# Mutating a nanobody against a Bradyrhizobium DUF6894 protein

The target is a DUF6894 domain-containing protein from Bradyrhizobium.

Target sequence: MSRYFFHVVGGDREYRDDNGLRFDSSQDAAAHAAKIAAELAQDGDQYRGFAVVVTDEDDRELKRVFVKLTEASS

Starting nanobody, numbered sequentially along the chain: QVQLVESGGGLVQPGGSLRLSCAASGSTSNIYLEGWYRQAPGEQRESVASMFRFGLPVYADSVKGRFTISRDNAKNTVALQMNSLKPEDTAVYYCHALVLTSRSVTKYWGQGTQVTVSS

Every structure and effect described here is a model's prediction, and none has been measured.

## S to G at position 104

The first variant changes S to G at position 104, in CDR3, and is predicted to bind much worse. The backbone of S104 hydrogen bonds to the target's helical H32, which glycine only grazes. The nanobody shifts, and its Y37 and F54 lose packing too. Glycine's flexibility may unsettle the loop.

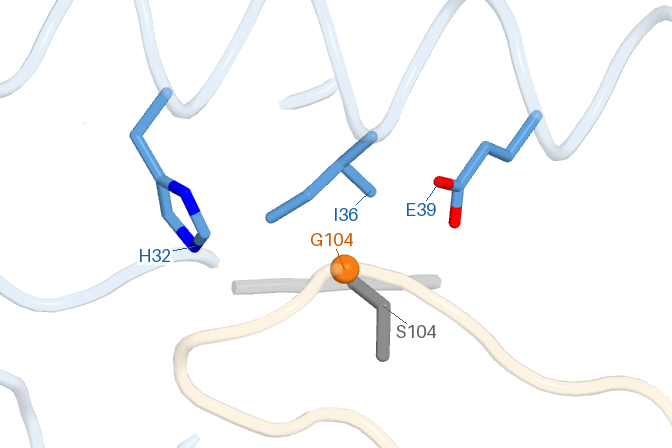
S to G at position 104 near target H32, I36 and E39, with the old binder overlaid on the new pose (old side chain gray, new orange, target residues blue). Only one of the repeated predictions is pictured each time, with dashes for its possible hydrogen bonds; the text counts only contacts that most of the models share.

## S to N at position 102, K to N at position 107

With these CDR3 mutations, predicted affinity is far lower than for the starting design, which remains the template. N102 gains a hydrogen bond to the target's R22 backbone and rests against F23. However, K107's salt bridges to target E39 and D43 give way to a hydrogen bond with E39. Losing the positive charge plausibly outweighs the gains.

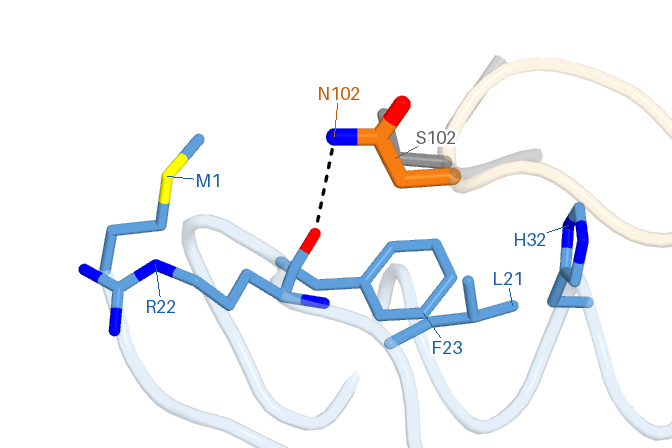
S to N at position 102, with target L21, R22, F23 and H32.

## F to I at position 54, S to L at position 102

This pair is expected to hurt. In CDR2, F54 lies across the target's V8, Y15, R16 and D17, whereas the shorter, branched isoleucine meets D18 instead. L102 adds contact with target F23, and the binder's R53 forms a salt bridge with D18, but these apparently cannot replace the ring's broad coverage.

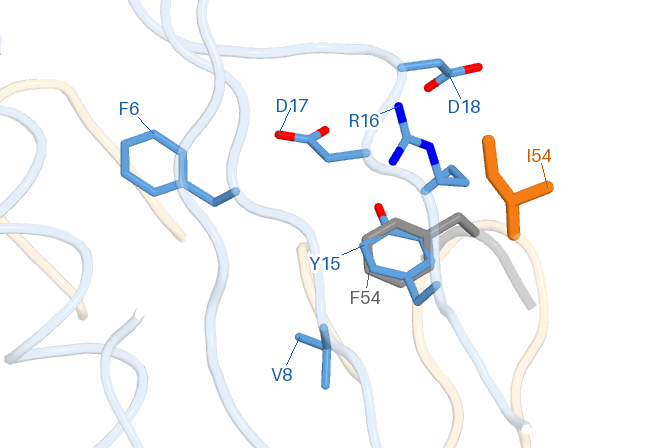
F to I at position 54, with target V8, Y15, R16, D17 and D18.

## F to D at position 52, S to L at position 102

The predicted effect here is strongly negative, and the model cannot place the nanobody reliably. F52, in CDR2, normally sits against the target's V8, L40 and Y47. A charged aspartate is a poor match for that hydrophobic patch, making it the likelier cause, though it is not tested alone.

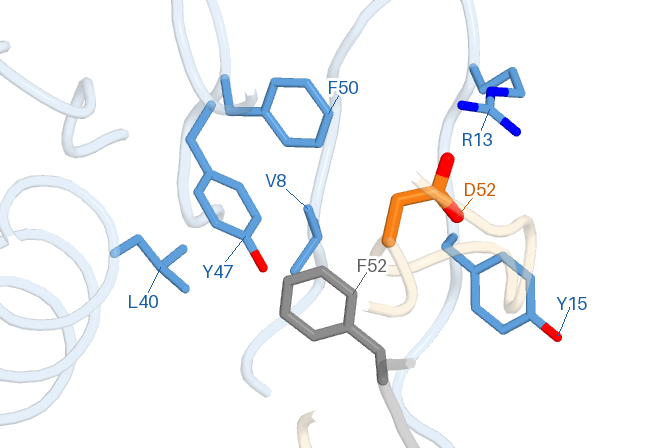
F to D at position 52, overlaid on the earlier pose, with target V8, L40 and Y47.

## F to W at position 54, V to W at position 105

The double tryptophan variant is computed to be very unfavorable, again without a trustworthy binding arrangement. In the template, V105 of CDR3 nestles against the target helix at H32, K35 and I36, while F54 covers the patch around Y15. Either larger ring could crowd its site.

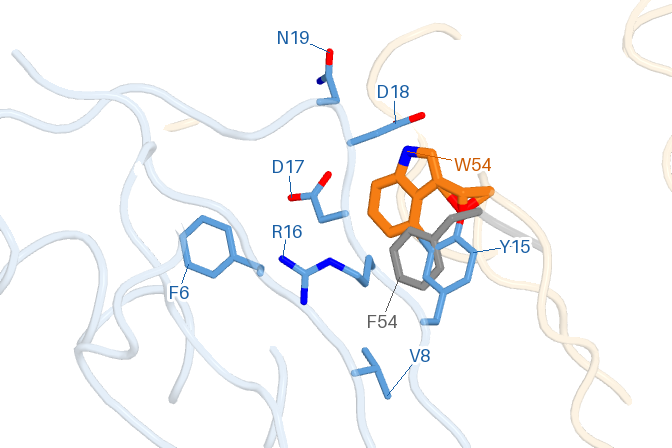
F to W at position 54, with target V8, Y15, R16 and D17.

## R to H at position 103

This single CDR3 mutation is predicted to bind far worse. R103 only brushes the target's H32, and the histidine settles against L21. Over in CDR2, F54 loses contact with target V8. These modest changes do not readily explain so large a drop.

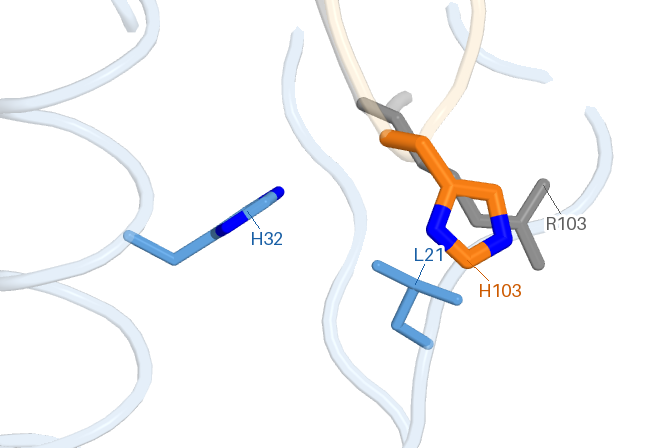
R to H at position 103 near target L21 and H32, with the old binder overlaid on the new pose.

## S to D at position 102, V to T at position 105

Together, these mutations are expected to hurt badly. D102, like the serine, makes little contact. Threonine is about valine's size but polar, and it merely skims the target's H32, K35 and I36, where valine fits closely. The neighboring S104 also loses its hydrogen bond to H32, suggesting a looser hold on the helix.

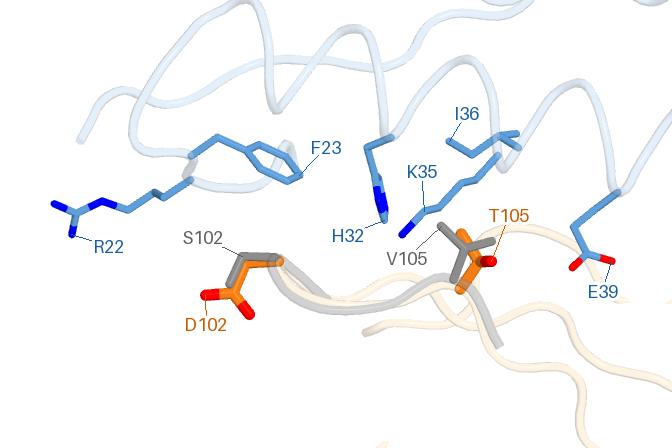
V to T at position 105 and S to D at position 102, with target R22, F23, H32, K35 and I36.

## F to K at position 52

Predicted affinity is much lower with lysine here. The nanobody adopts another pose, in which K52 forms a salt bridge with the target's D12 and leaves V8, L40 and Y47 behind. As with aspartate, that hydrophobic patch seems to reject a charge.

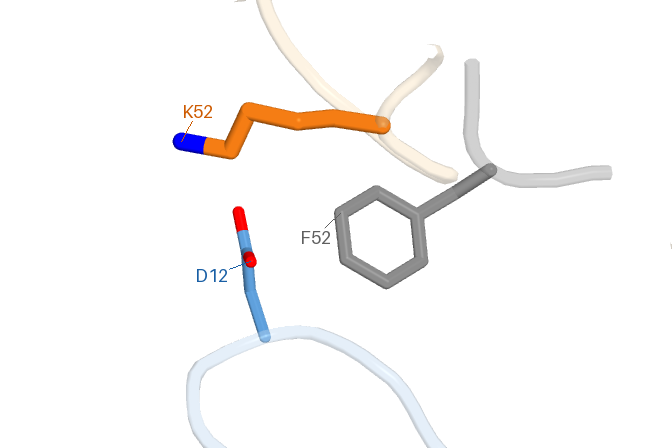
F to K at position 52 beside target D12, with the old binder overlaid on the new pose.

## N to G at position 30, P to R at position 57

This variant is predicted to bind better and becomes the template. Position 30, in CDR1, has no lasting target contact before or after. In CDR2, P57 grazes the target's R13, while R57 touches nothing consistently. The binder even loses S50's hydrogen bond to Y47 and V58's contact with F50. The contacts do not explain the gain, and neither mutation can be credited alone.

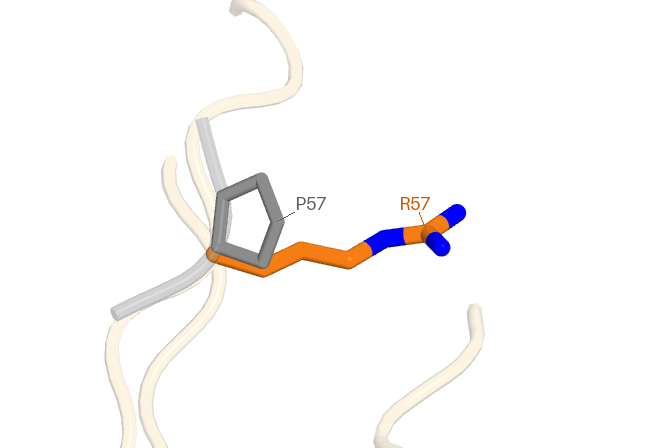
P to R at position 57, with no target residue close enough to be drawn.

## K to R at position 107

The predicted effect of this swap is positive, so it is carried forward with G30 and R57. Arginine keeps lysine's salt bridges to the target's E39 and D43 and adds a hydrogen bond to the E39 backbone. Its broad guanidinium group can donate hydrogen bonds in several directions, which probably suits this acidic stretch of helix.

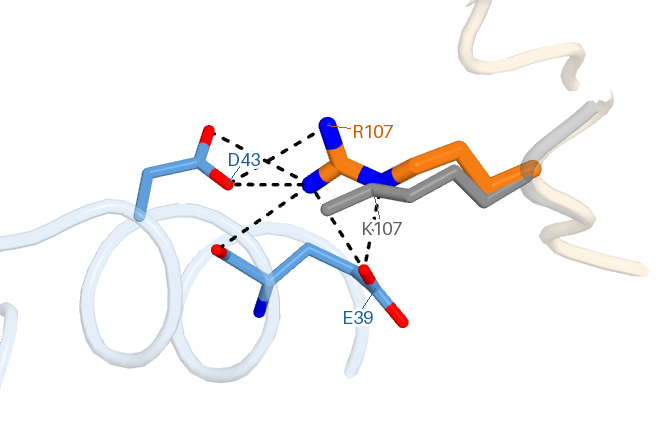
K to R at position 107, with target E39 and D43.

## Y to M at position 32

Methionine at this CDR1 position is computed to be unfavorable. Y32 hydrogen bonds to the backbone of the target's F6 and leans on F6 and I36. M32 keeps I36 and reaches Y15, but lacks a hydroxyl for that bond. The binder's F54 also loses V8, R16 and D17, so the tyrosine may help position CDR2.

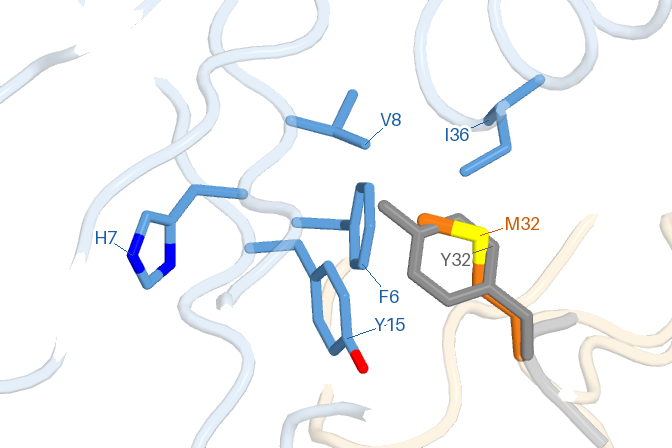
Y to M at position 32, with target F6, V8, Y15 and I36.

## V to G at position 58, L to V at position 100

Shrinking both side chains gives lower predicted affinity. In CDR2, G58 trades valine's packing against target Q46 and Y47 for a backbone hydrogen bond to Y47. In CDR3, V100 still touches I36 but no longer reaches L21, and S104 loses its bond to H32. New hydrogen bonds from the binder's Y37 and S50 apparently do not compensate.

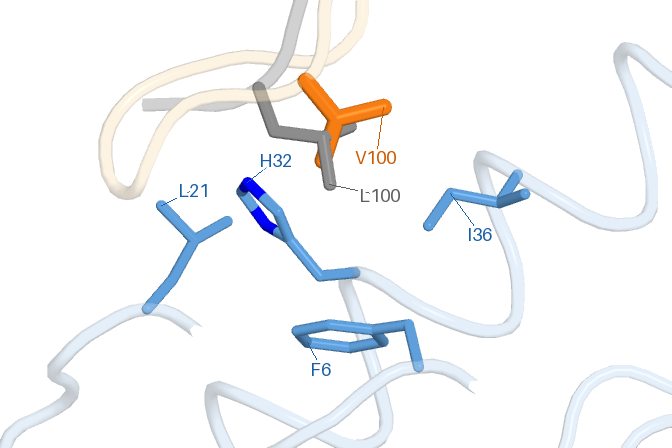
L to V at position 100, with target F6, L21, H32 and I36.

## L to S at position 56, V to I at position 58

These CDR2 mutations are expected to hurt. S56 still meets the target's Y15, though with less hydrophobic surface than leucine, while I58 extends valine's contacts to Y15 and F50. Nearby, the binder's R53 loses its salt bridge to D17 and contact with N19, and F54 loses V8. Those losses may outweigh isoleucine's extra reach.

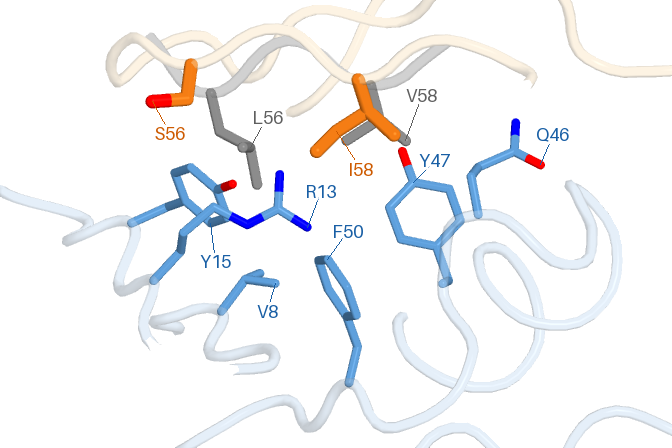
V to I at position 58 and L to S at position 56, with target Y15, Q46, Y47 and F50.

## F to S at position 54, R to K at position 107

This variant is predicted to bind worse than the template. Small, polar S54 keeps only the target's Y15 from the patch that phenylalanine covers. Returning to K107 preserves the salt bridges but gives up the hydrogen bond to the E39 backbone. The earlier comparison of lysine and arginine suggests that this reversal explains at least part of the drop.

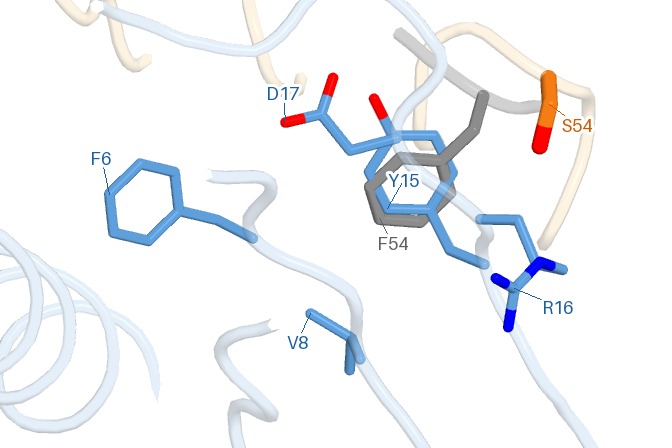
F to S at position 54, with target V8, Y15, R16 and D17.

## F to M at position 54

Predicted affinity is essentially unchanged, and the template keeps F54. Methionine touches the same target residues, V8, Y15, R16 and D17, and the binder's V58 regains contact with F50. A long, flexible hydrophobic chain can apparently stand in for the ring.

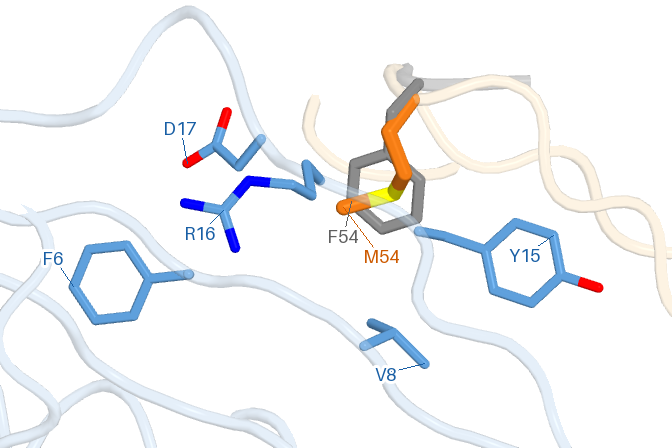
F to M at position 54, with target V8, Y15, R16 and D17.

## F to W at position 52, F to I at position 54

The combination is computed to be strongly unfavorable. W52 retains phenylalanine's contacts with target V8, L40 and Y47 and adds Y15, but I54 makes no persistent contact. Isoleucine has now missed the F54 patch in both variants that carry it, although tryptophan's bulk could also contribute.

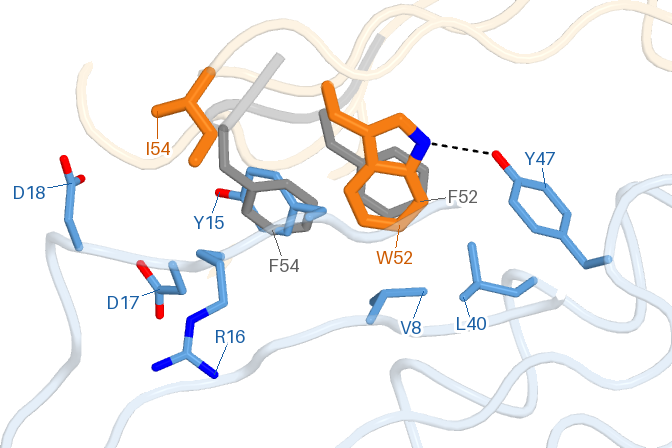
F to W at position 52 and F to I at position 54, with target V8, Y15, R16, D17, L40 and Y47.

## L to Y at position 98

The predicted effect of this CDR3 mutation is large and negative. L98 rests against the target's E39, whereas tyrosine only grazes I36, with the whole nanobody docked differently. The larger, rigid ring probably does not fit beside the helix.

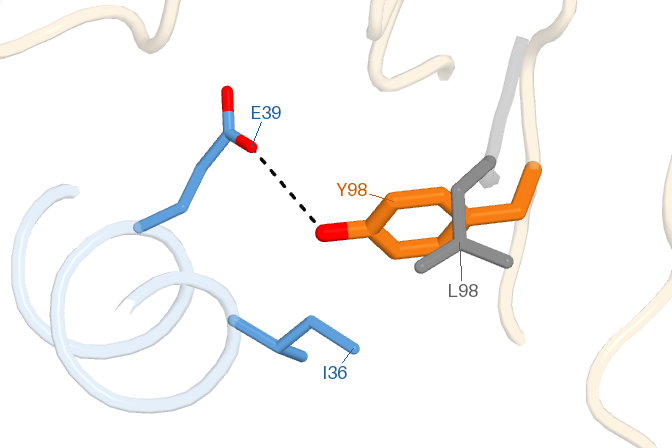
L to Y at position 98 near target I36 and E39, with the old binder overlaid on the new pose.

## What this target wants

The best design carries N to G at position 30, P to R at position 57 and K to R at position 107. It is predicted to bind far better than the starting nanobody, with a confidently modelled interface.

Final sequence: QVQLVESGGGLVQPGGSLRLSCAASGSTSGIYLEGWYRQAPGEQRESVASMFRFGLRVYADSVKGRFTISRDNAKNTVALQMNSLKPEDTAVYYCHALVLTSRSVTRYWGQGTQVTVSS

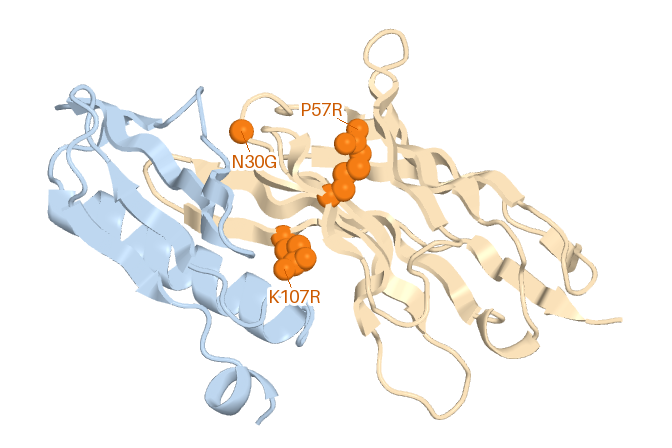
The final complex, with the target pale blue, the binder pale orange and the side chains that differ from the start as orange spheres.

Along the target's helix, the predictions favor a positive charge at binder position 107, preferably arginine, facing E39 and D43. They also favor keeping the aliphatic L98, L100 and V105, along with S104, whose backbone bonds to H32. Framework Y37 and S47 and the backbone of T101 add contacts but are untested.

Around the target's strands and loops, they favor binder Y32 for its bond to the F6 backbone, F52 against V8, L40 and Y47, and either F or M at position 54 to span V8 and Y15 to D17. L56 and V58 extend this hydrophobic surface, and G30 and R57 are favored as a pair, for unclear reasons.

The predictions argue against a charge at position 52, tyrosine at 98, histidine at 103 and glycine at 104. Less directly, they discourage isoleucine or serine at 54 and a neutral residue at 107. Variants that gain new contacts while giving up these established ones generally have lower predicted affinity.